# Reshaping a nanobody against a CoA-binding domain

The target was a CoA-binding domain protein from Eubacteriales bacteria. Its binding site centred on a strand edge flanked by helices and loops.

Target sequence: MAISMKNFFTDNQVAFIGFSSNPNSFSRKVYNDFVKAGIKVYPVNSKKFSEDGLEIYTDIGQLPQVPECVYILLNKENTKKAVERLKGKGIKKILFHSADTVDESTLNECKKMGIEAVVACPRMFLSNGLIHRLHGFIAGVKR

Starting nanobody: QVQLVESGGGLVQPGRSLRLSCAASGYDISYFFLAWYRQAPGKQRELVASIFYTGSTEYADSVKGRFTISRDNGKNTVYLQMNSLKPEDTAVYYCNVGGSQYWGQGTQVTVSS

Predicted structure:
Amino acid sequence: MAISMKNFFTDNQVAFIGFSSNPNSFSRKVYNDFVKAGIKVYPVNSKKFSEDGLEIYTDIGQLPQVPECVYILLNKENTKKAVERLKGKGIKKILFHSADTVDESTLNECKKMGIEAVVACPRMFLSNGLIHRLHGFIAGVKR
Amino acid sequence: QVQLVESGGGLVQPGRSLRLSCAASGYDISYFFLAWYRQAPGKQRELVASIFYTGSTEYADSVKGRFTISRDNGKNTVYLQMNSLKPEDTAVYYCNVGGSQYWGQGTQVTVSS
Repeated sequence: MAISMKNFFTDNQVAFIGFSSNPNSFSRKVYNDFVKAGIKVYPVNSKKFSEDGLEIYTDIGQLPQVPECVYILLNKENTKKAVERLKGKGIKKILFHSADTVDESTLNECKKMGIEAVVACPRMFLSNGLIHRLHGFIAGVKR
Repeated sequence: QVQLVESGGGLVQPGRSLRLSCAASGYDISYFFLAWYRQAPGKQRELVASIFYTGSTEYADSVKGRFTISRDNGKNTVYLQMNSLKPEDTAVYYCNVGGSQYWGQGTQVTVSS
């Protein structure tokens, strides 16, 4: 995991708002990248569904412990609604996927709530770091 | 919608320096992870340097020690200082904000004797 990514995800955990029921979706590729980076993911989808080995929540208020960090992958309108529902939940940091998924008014609302808002695609830095760490780890192991 | 304009490219001899600029409009870049990418003819676009909103930076191994990414949030601009340029640095350079799928025209850098 890249050093900048480690510092953002406090306690190596994240609530993933916009987690897709489709295992072949882009959303699930991002989920897999989080898991490969050693980050515990709490999947959230407003529509309930079942999948073996996953506990899917329909709202962040249903999580057994609400993590300080949230990742949102939704369109602009639904991103705004999701941020409004986070008020008062103890959230410290929100990662938005790109300028295509969040508008300036939503970013400013996060600031008014005291939430650190960042816009970055996690795939830009997650997968490359894993490959390099594996090669370096293998080369450094002696017996 | 964010709009990005890259500039500062040119034709230079090996060992020389260039400074690229990327002026952003539409969004305040202080929220954003910012990066420079490059694409040589016939190759895939590759990450060159990135700067996190905290000021933390990362570089491709091929440019480490030679290139410096920086940001000026007051001018809404990100920079790439490229020193000790080599022929293999020849490419079109693009900036990107927050992993946006939209790309500008880029700026051509050609390093040749």

Numbering runs sequentially along each chain, with no antibody scheme. All structures, and the binding outcomes drawn from them, were computed rather than measured.

Initially, binder Tyr31 and Phe33 in CDR1 made backbone hydrogen bonds with target Val119. CDR2 lay against target Val118, and CDR3 reached target Asp100. Each mutant was compared with the parent sequence, meaning the best design up to that point.

## The strand edge and its surroundings

Glu58→Ile, in CDR2, ranked level with the parent sequence and was not kept. The glutamate had only grazed target Ala2 and Ile3, and isoleucine only grazed target Ile131, suggesting a position too peripheral to matter much.

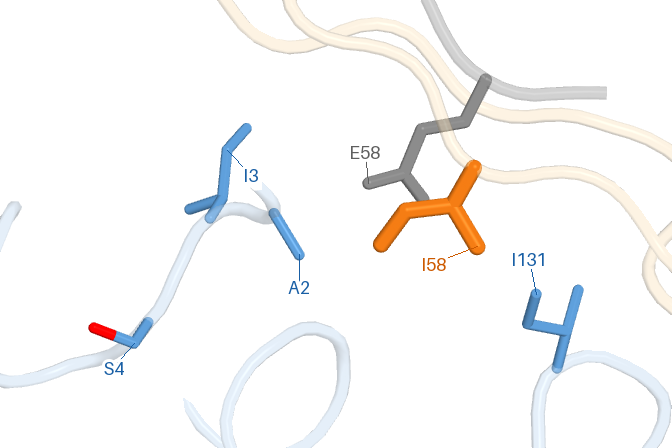
Glu58→Ile near target Ala2, Ile3 and Ile131, with the old side chain gray, the new one orange and target residues blue. Dashes in these pictures mark polar contacts in a single prediction; a bond that most other predictions lack is treated as absent in the text.

Phe32→Trp/Phe33→Tyr/Phe52→Met ranked worse and was dropped. Binder Phe32 had rested on target Ala99 and Val119, Phe33 on Ala120, Met124 and Phe125, and Phe52 on Val118. Extra bulk and polarity may have disturbed this nonpolar surface, but the mutant had no reliable docking to inspect.

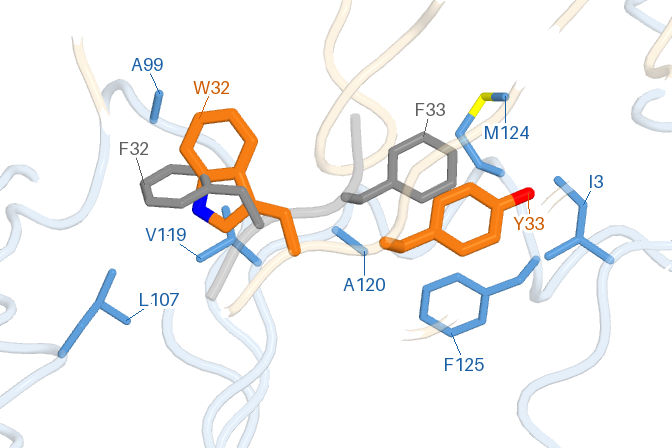
Phe32→Trp and Phe33→Tyr with target Ala99, Val119, Met124 and Phe125.

Tyr31→Phe/Phe32→Tyr/Gln101→Ala was expected to enhance affinity greatly, and became the parent sequence. Binder Phe31 gave up a hydrogen bond to target Asn108 but still packed on Leu107 and Ala117. Tyr32 retained its nonpolar partners, added target Leu107 and hydrogen-bonded to Glu104, a natural arrangement for a ring with a polar tip. In CDR3, Ala101 bonded to target Asp100 through its backbone, and Ser100 gained a bond there too. No substitution could be credited individually.

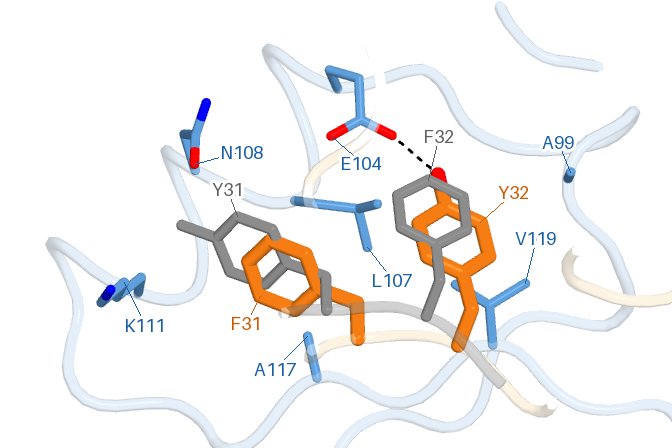
Tyr31→Phe and Phe32→Tyr among target Glu104, Leu107, Asn108 and Val119.

Tyr27→Phe/Tyr32→Asp/Tyr53→Phe ranked far worse and was discarded. No dependable binding mode emerged. Binder Tyr27 had by then been marginal, and Tyr53 had leaned on target Val118. Asp32 was a plausible culprit, replacing a well-packed ring with a negative charge near target Glu104.

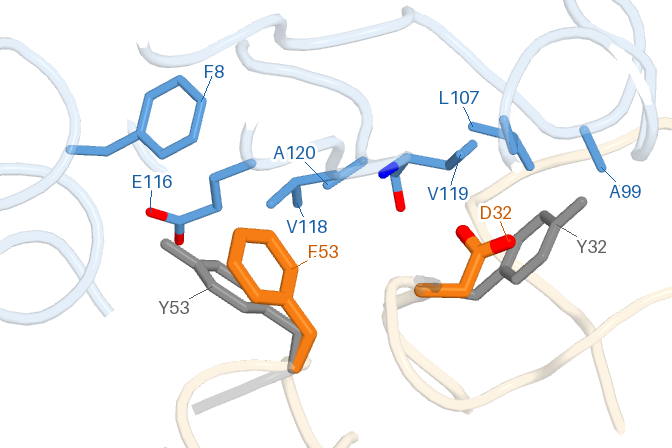
Tyr32→Asp and Tyr53→Phe, laid onto the earlier design's pose, with target Ala99, Leu107, Val118 and Val119.

Tyr32→Val alone was expected to reduce affinity sharply, so the tyrosine stayed. Again the complex could not be placed with confidence. Valine is hydrophobic, but probably too short to span target Ala99, Leu107 and Val119, and it has no hydroxyl for Glu104.

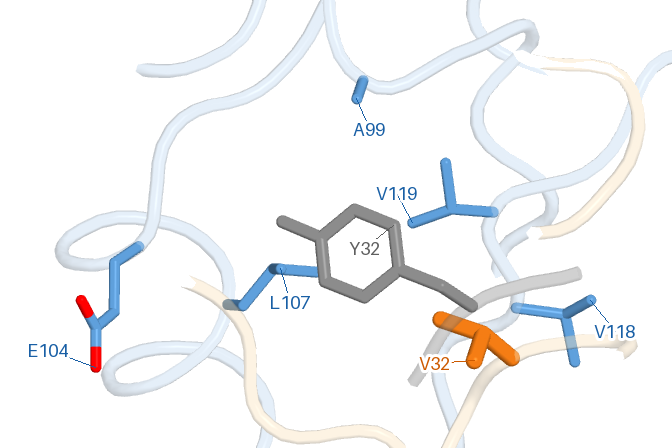
Tyr32→Val beside target Ala99, Glu104, Leu107 and Val119.

Gly26→Arg/Asp28→Lys/Phe33→Tyr also ranked far worse and was rejected. Binder Gly26 had brushed target Glu104, and the backbone of Asp28 had bonded to it, yet positive charges at both positions produced no credible pose. Tyr33, whose hydroxyl might suit target Ala120 and Met124 poorly, had now appeared in two losing combinations, though never alone.

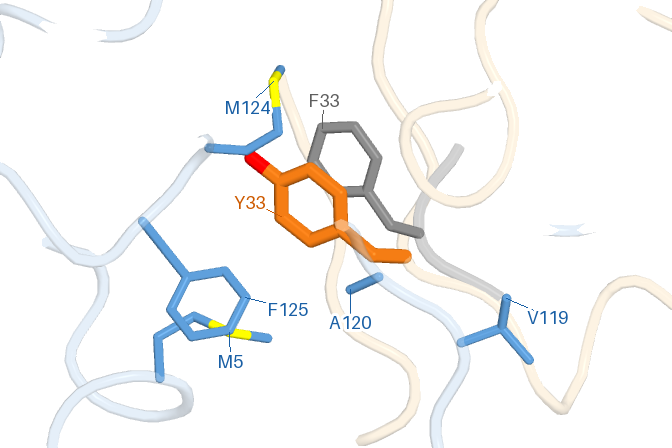
Phe33→Tyr near target Val119, Ala120 and Met124.

## The acidic patch and the CDR2 flank

Ser100→Lys, in CDR3, was expected to reduce affinity substantially and was not retained. A salt bridge to target Asp100 replaced the serine's hydrogen bond, while binder Tyr102 lost its packing on that aspartate. A short hydroxyl side chain may fit this close approach better than a long, flexible one, even of complementary charge.

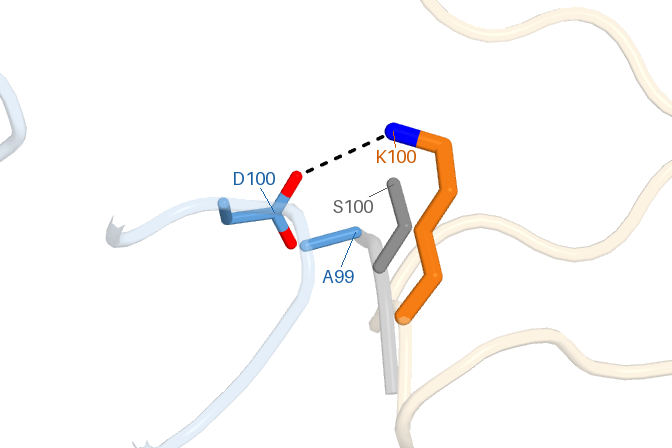
Ser100→Lys next to target Ala99 and Asp100.

With Asp28→Ser in CDR1, the mutant ranked far worse, leaving the parent sequence unchanged. The backbone bond from binder residue 28 to target Glu104 disappeared and the nanobody shifted. Binder Tyr32 also lost its bond to Glu104, and Ser100 its bond to target Asp100. New contacts with target Cys121 and Gly140 apparently did not compensate. Residue 28 may help position the loop, although the contacts did not reveal why serine fell short.

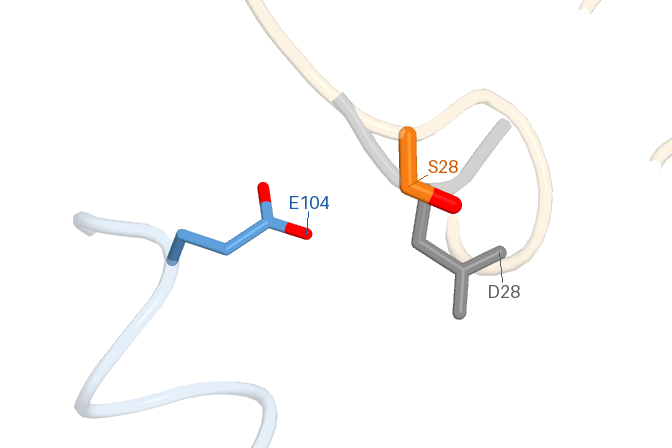
Asp28→Ser beside target Glu104.

Tyr27→Asn/Ser56→Arg/Tyr102→Phe ranked worse and was set aside. Binder Asn27 gained a hydrogen bond to target Glu104, and Arg56 in CDR2 reached target Ala2, but Phe102 no longer held against target Asp100. These mixed changes left the cause open.

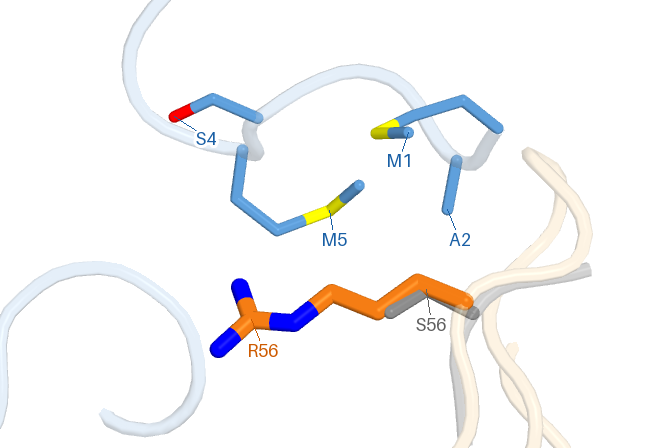
Ser56→Arg near target Met1, Ala2 and Ser4.

Tyr53→Phe by itself was expected to enhance affinity and entered the parent sequence. In a shifted pose, this CDR2 ring kept target Val118 and added Met5. Removing the hydroxyl probably let it settle between those nonpolar side chains. Its earlier appearance alongside Tyr32→Asp showed how a combination can hide a useful substitution.

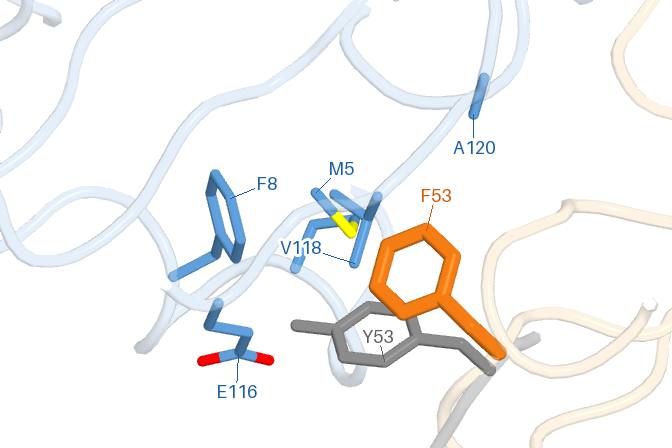
Tyr53→Phe with target Met5, Val118 and Ala120.

## CDR1 and the neighbouring hydrophobic surface

Asp28→Thr/Phe31→Leu/Glu58→Asp left the ranking essentially unchanged and was not adopted. Binder Thr28 preserved the backbone bond to target Glu104 and added a second hydrogen bond. Leu31 kept target Leu107 and the Val119 backbone pairing but lost Ala117, while Asp58 merely skimmed target His132 and Arg133. Gains and losses may have cancelled.

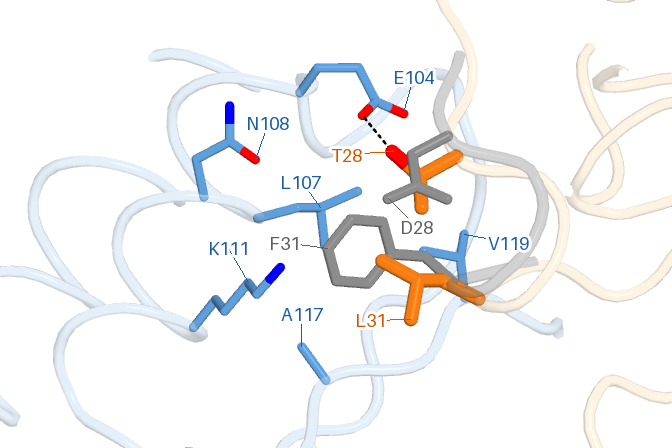
Asp28→Thr and Phe31→Leu with target Glu104, Leu107, Ala117 and Val119.

Asp28→Thr/Phe33→Leu/Tyr102→Arg ranked better, and all three were carried forward. Thr28 again bonded twice to target Glu104. Unlike serine, its branched side chain might support the loop's shape, and unlike aspartate it brings no repelling charge. The smaller Leu33 kept target Val119 and Ala120 but released Met124, which binder framework residue Leu47 took up, while Phe53 gained target Ala120. Arg102 made no lasting contact. Which substitution drove the improvement was unresolved.

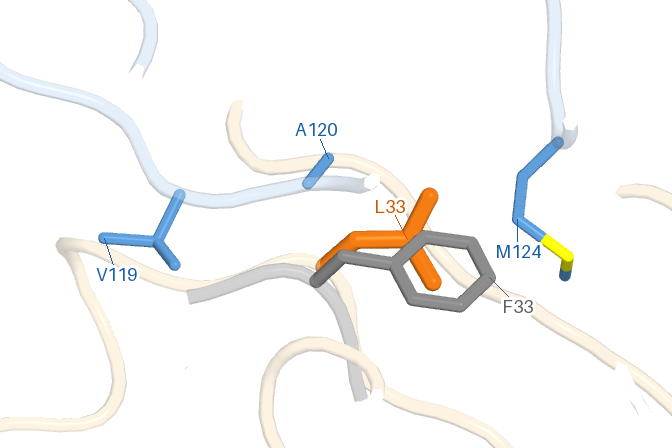
Phe33→Leu against target Val119, Ala120 and Met124.

Tyr27→Gln/Ser56→Asp/Gly99→Ile was expected to reduce affinity markedly and was abandoned. Binder Gln27 remained marginal, Asp56 hydrogen-bonded to target Ser4, and Ile99 packed on target Met124 and Phe137. Those gains did not explain the outcome, though replacing glycine could have strained CDR3.

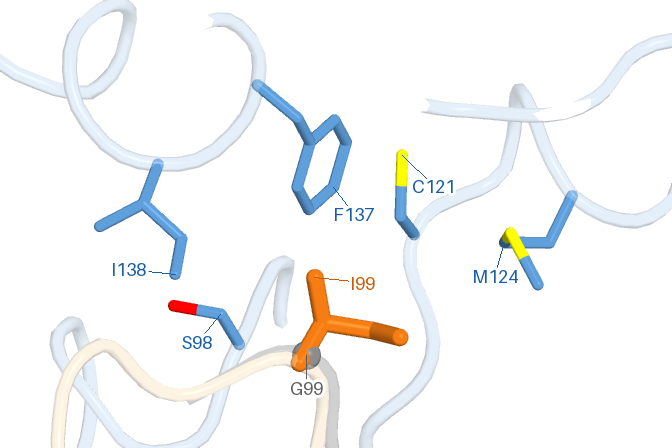
Gly99→Ile near target Met124, Phe137 and Ile138.

Tyr27→Gly ranked worse, so this CDR1 tyrosine remained. It had only brushed target Ala99 and Glu104, yet without it the pose moved. Binder Tyr32 lost its bond to target Glu104, Leu47 left Met124 and Phe53 left Ala120, although Arg102 gained a salt bridge to target Asp100. The ring may brace CDR1, which glycine would loosen.

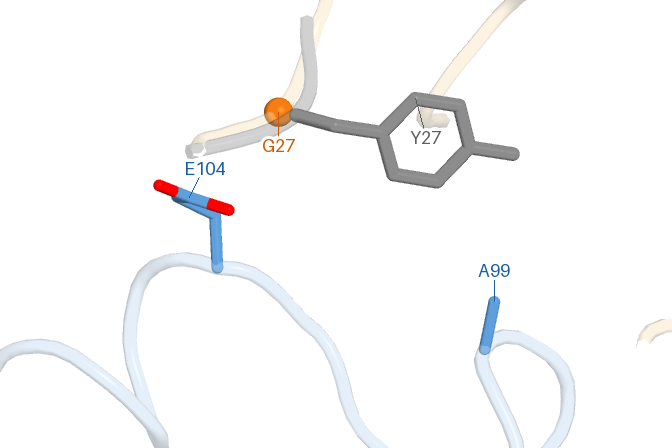
Tyr27→Gly near target Ala99 and Glu104.

Phe52→Leu/Phe53→Thr/Ala101→Asn ranked far worse and was not taken forward. The two CDR2 rings had together covered target Met5, Val118, Ala120 and Phe125. Leu52 scarcely reached Phe125, and Thr53 kept only Val118 while bonding to target Glu116. Asn101 lost the backbone bond to target Asp100, and the shifted pose pulled binder Tyr32 from target Glu104 and Leu107. Lost aromatic coverage probably contributed.

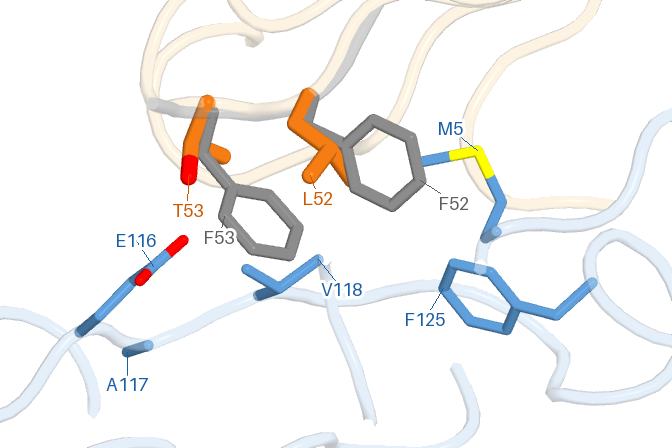
Phe52→Leu and Phe53→Thr, with the old binder laid onto the new pose, near target Met5, Glu116, Val118 and Phe125.

## The assembled interface

The best design carried Asp28→Thr/Tyr31→Phe/Phe32→Tyr/Phe33→Leu/Tyr53→Phe/Gln101→Ala/Tyr102→Arg. It ranked far better than the start, with a confidently predicted interface.

Final nanobody: QVQLVESGGGLVQPGRSLRLSCAASGYTISFYLLAWYRQAPGKQRELVASIFFTGSTEYADSVKGRFTISRDNGKNTVYLQMNSLKPEDTAVYYCNVGGSARWGQGTQVTVSS

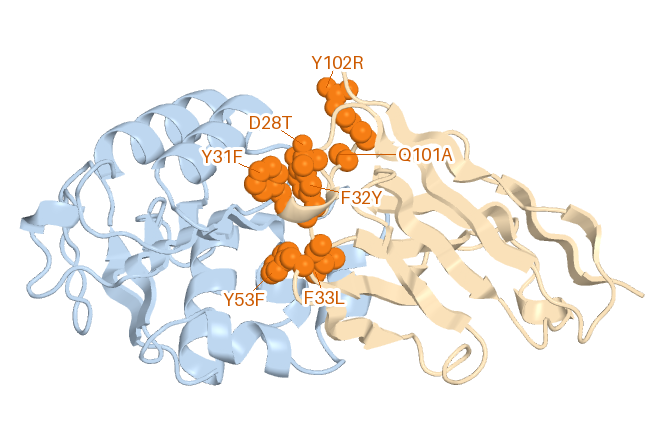
The whole final complex, with the target pale blue, the binder pale orange and side chains differing from the start as orange spheres.

The predictions favored a CDR1 whose backbone paired with target Val119 through binder positions 31 and 33, here phenylalanine and leucine. Between them, position 32 called for an aromatic ring, with tyrosine covering target Ala99, Leu107 and Val119 while bonding to Glu104. Binder Thr28 also held Glu104. In CDR2, nonpolar rings at 52 and 53 suited the surface formed by target Met5, Val118, Ala120 and Phe125. In CDR3, small residues at 100 and 101 hydrogen-bonded to target Asp100.

The predictions disfavored valine at binder position 32, serine at 28, glycine at 27 and lysine at 100. Tyrosine at 33, isoleucine at 99 and smaller CDR2 residues at 52 and 53 were suspect only from combinations. New salt bridges or peripheral contacts did not make up for disturbing the central arrangement.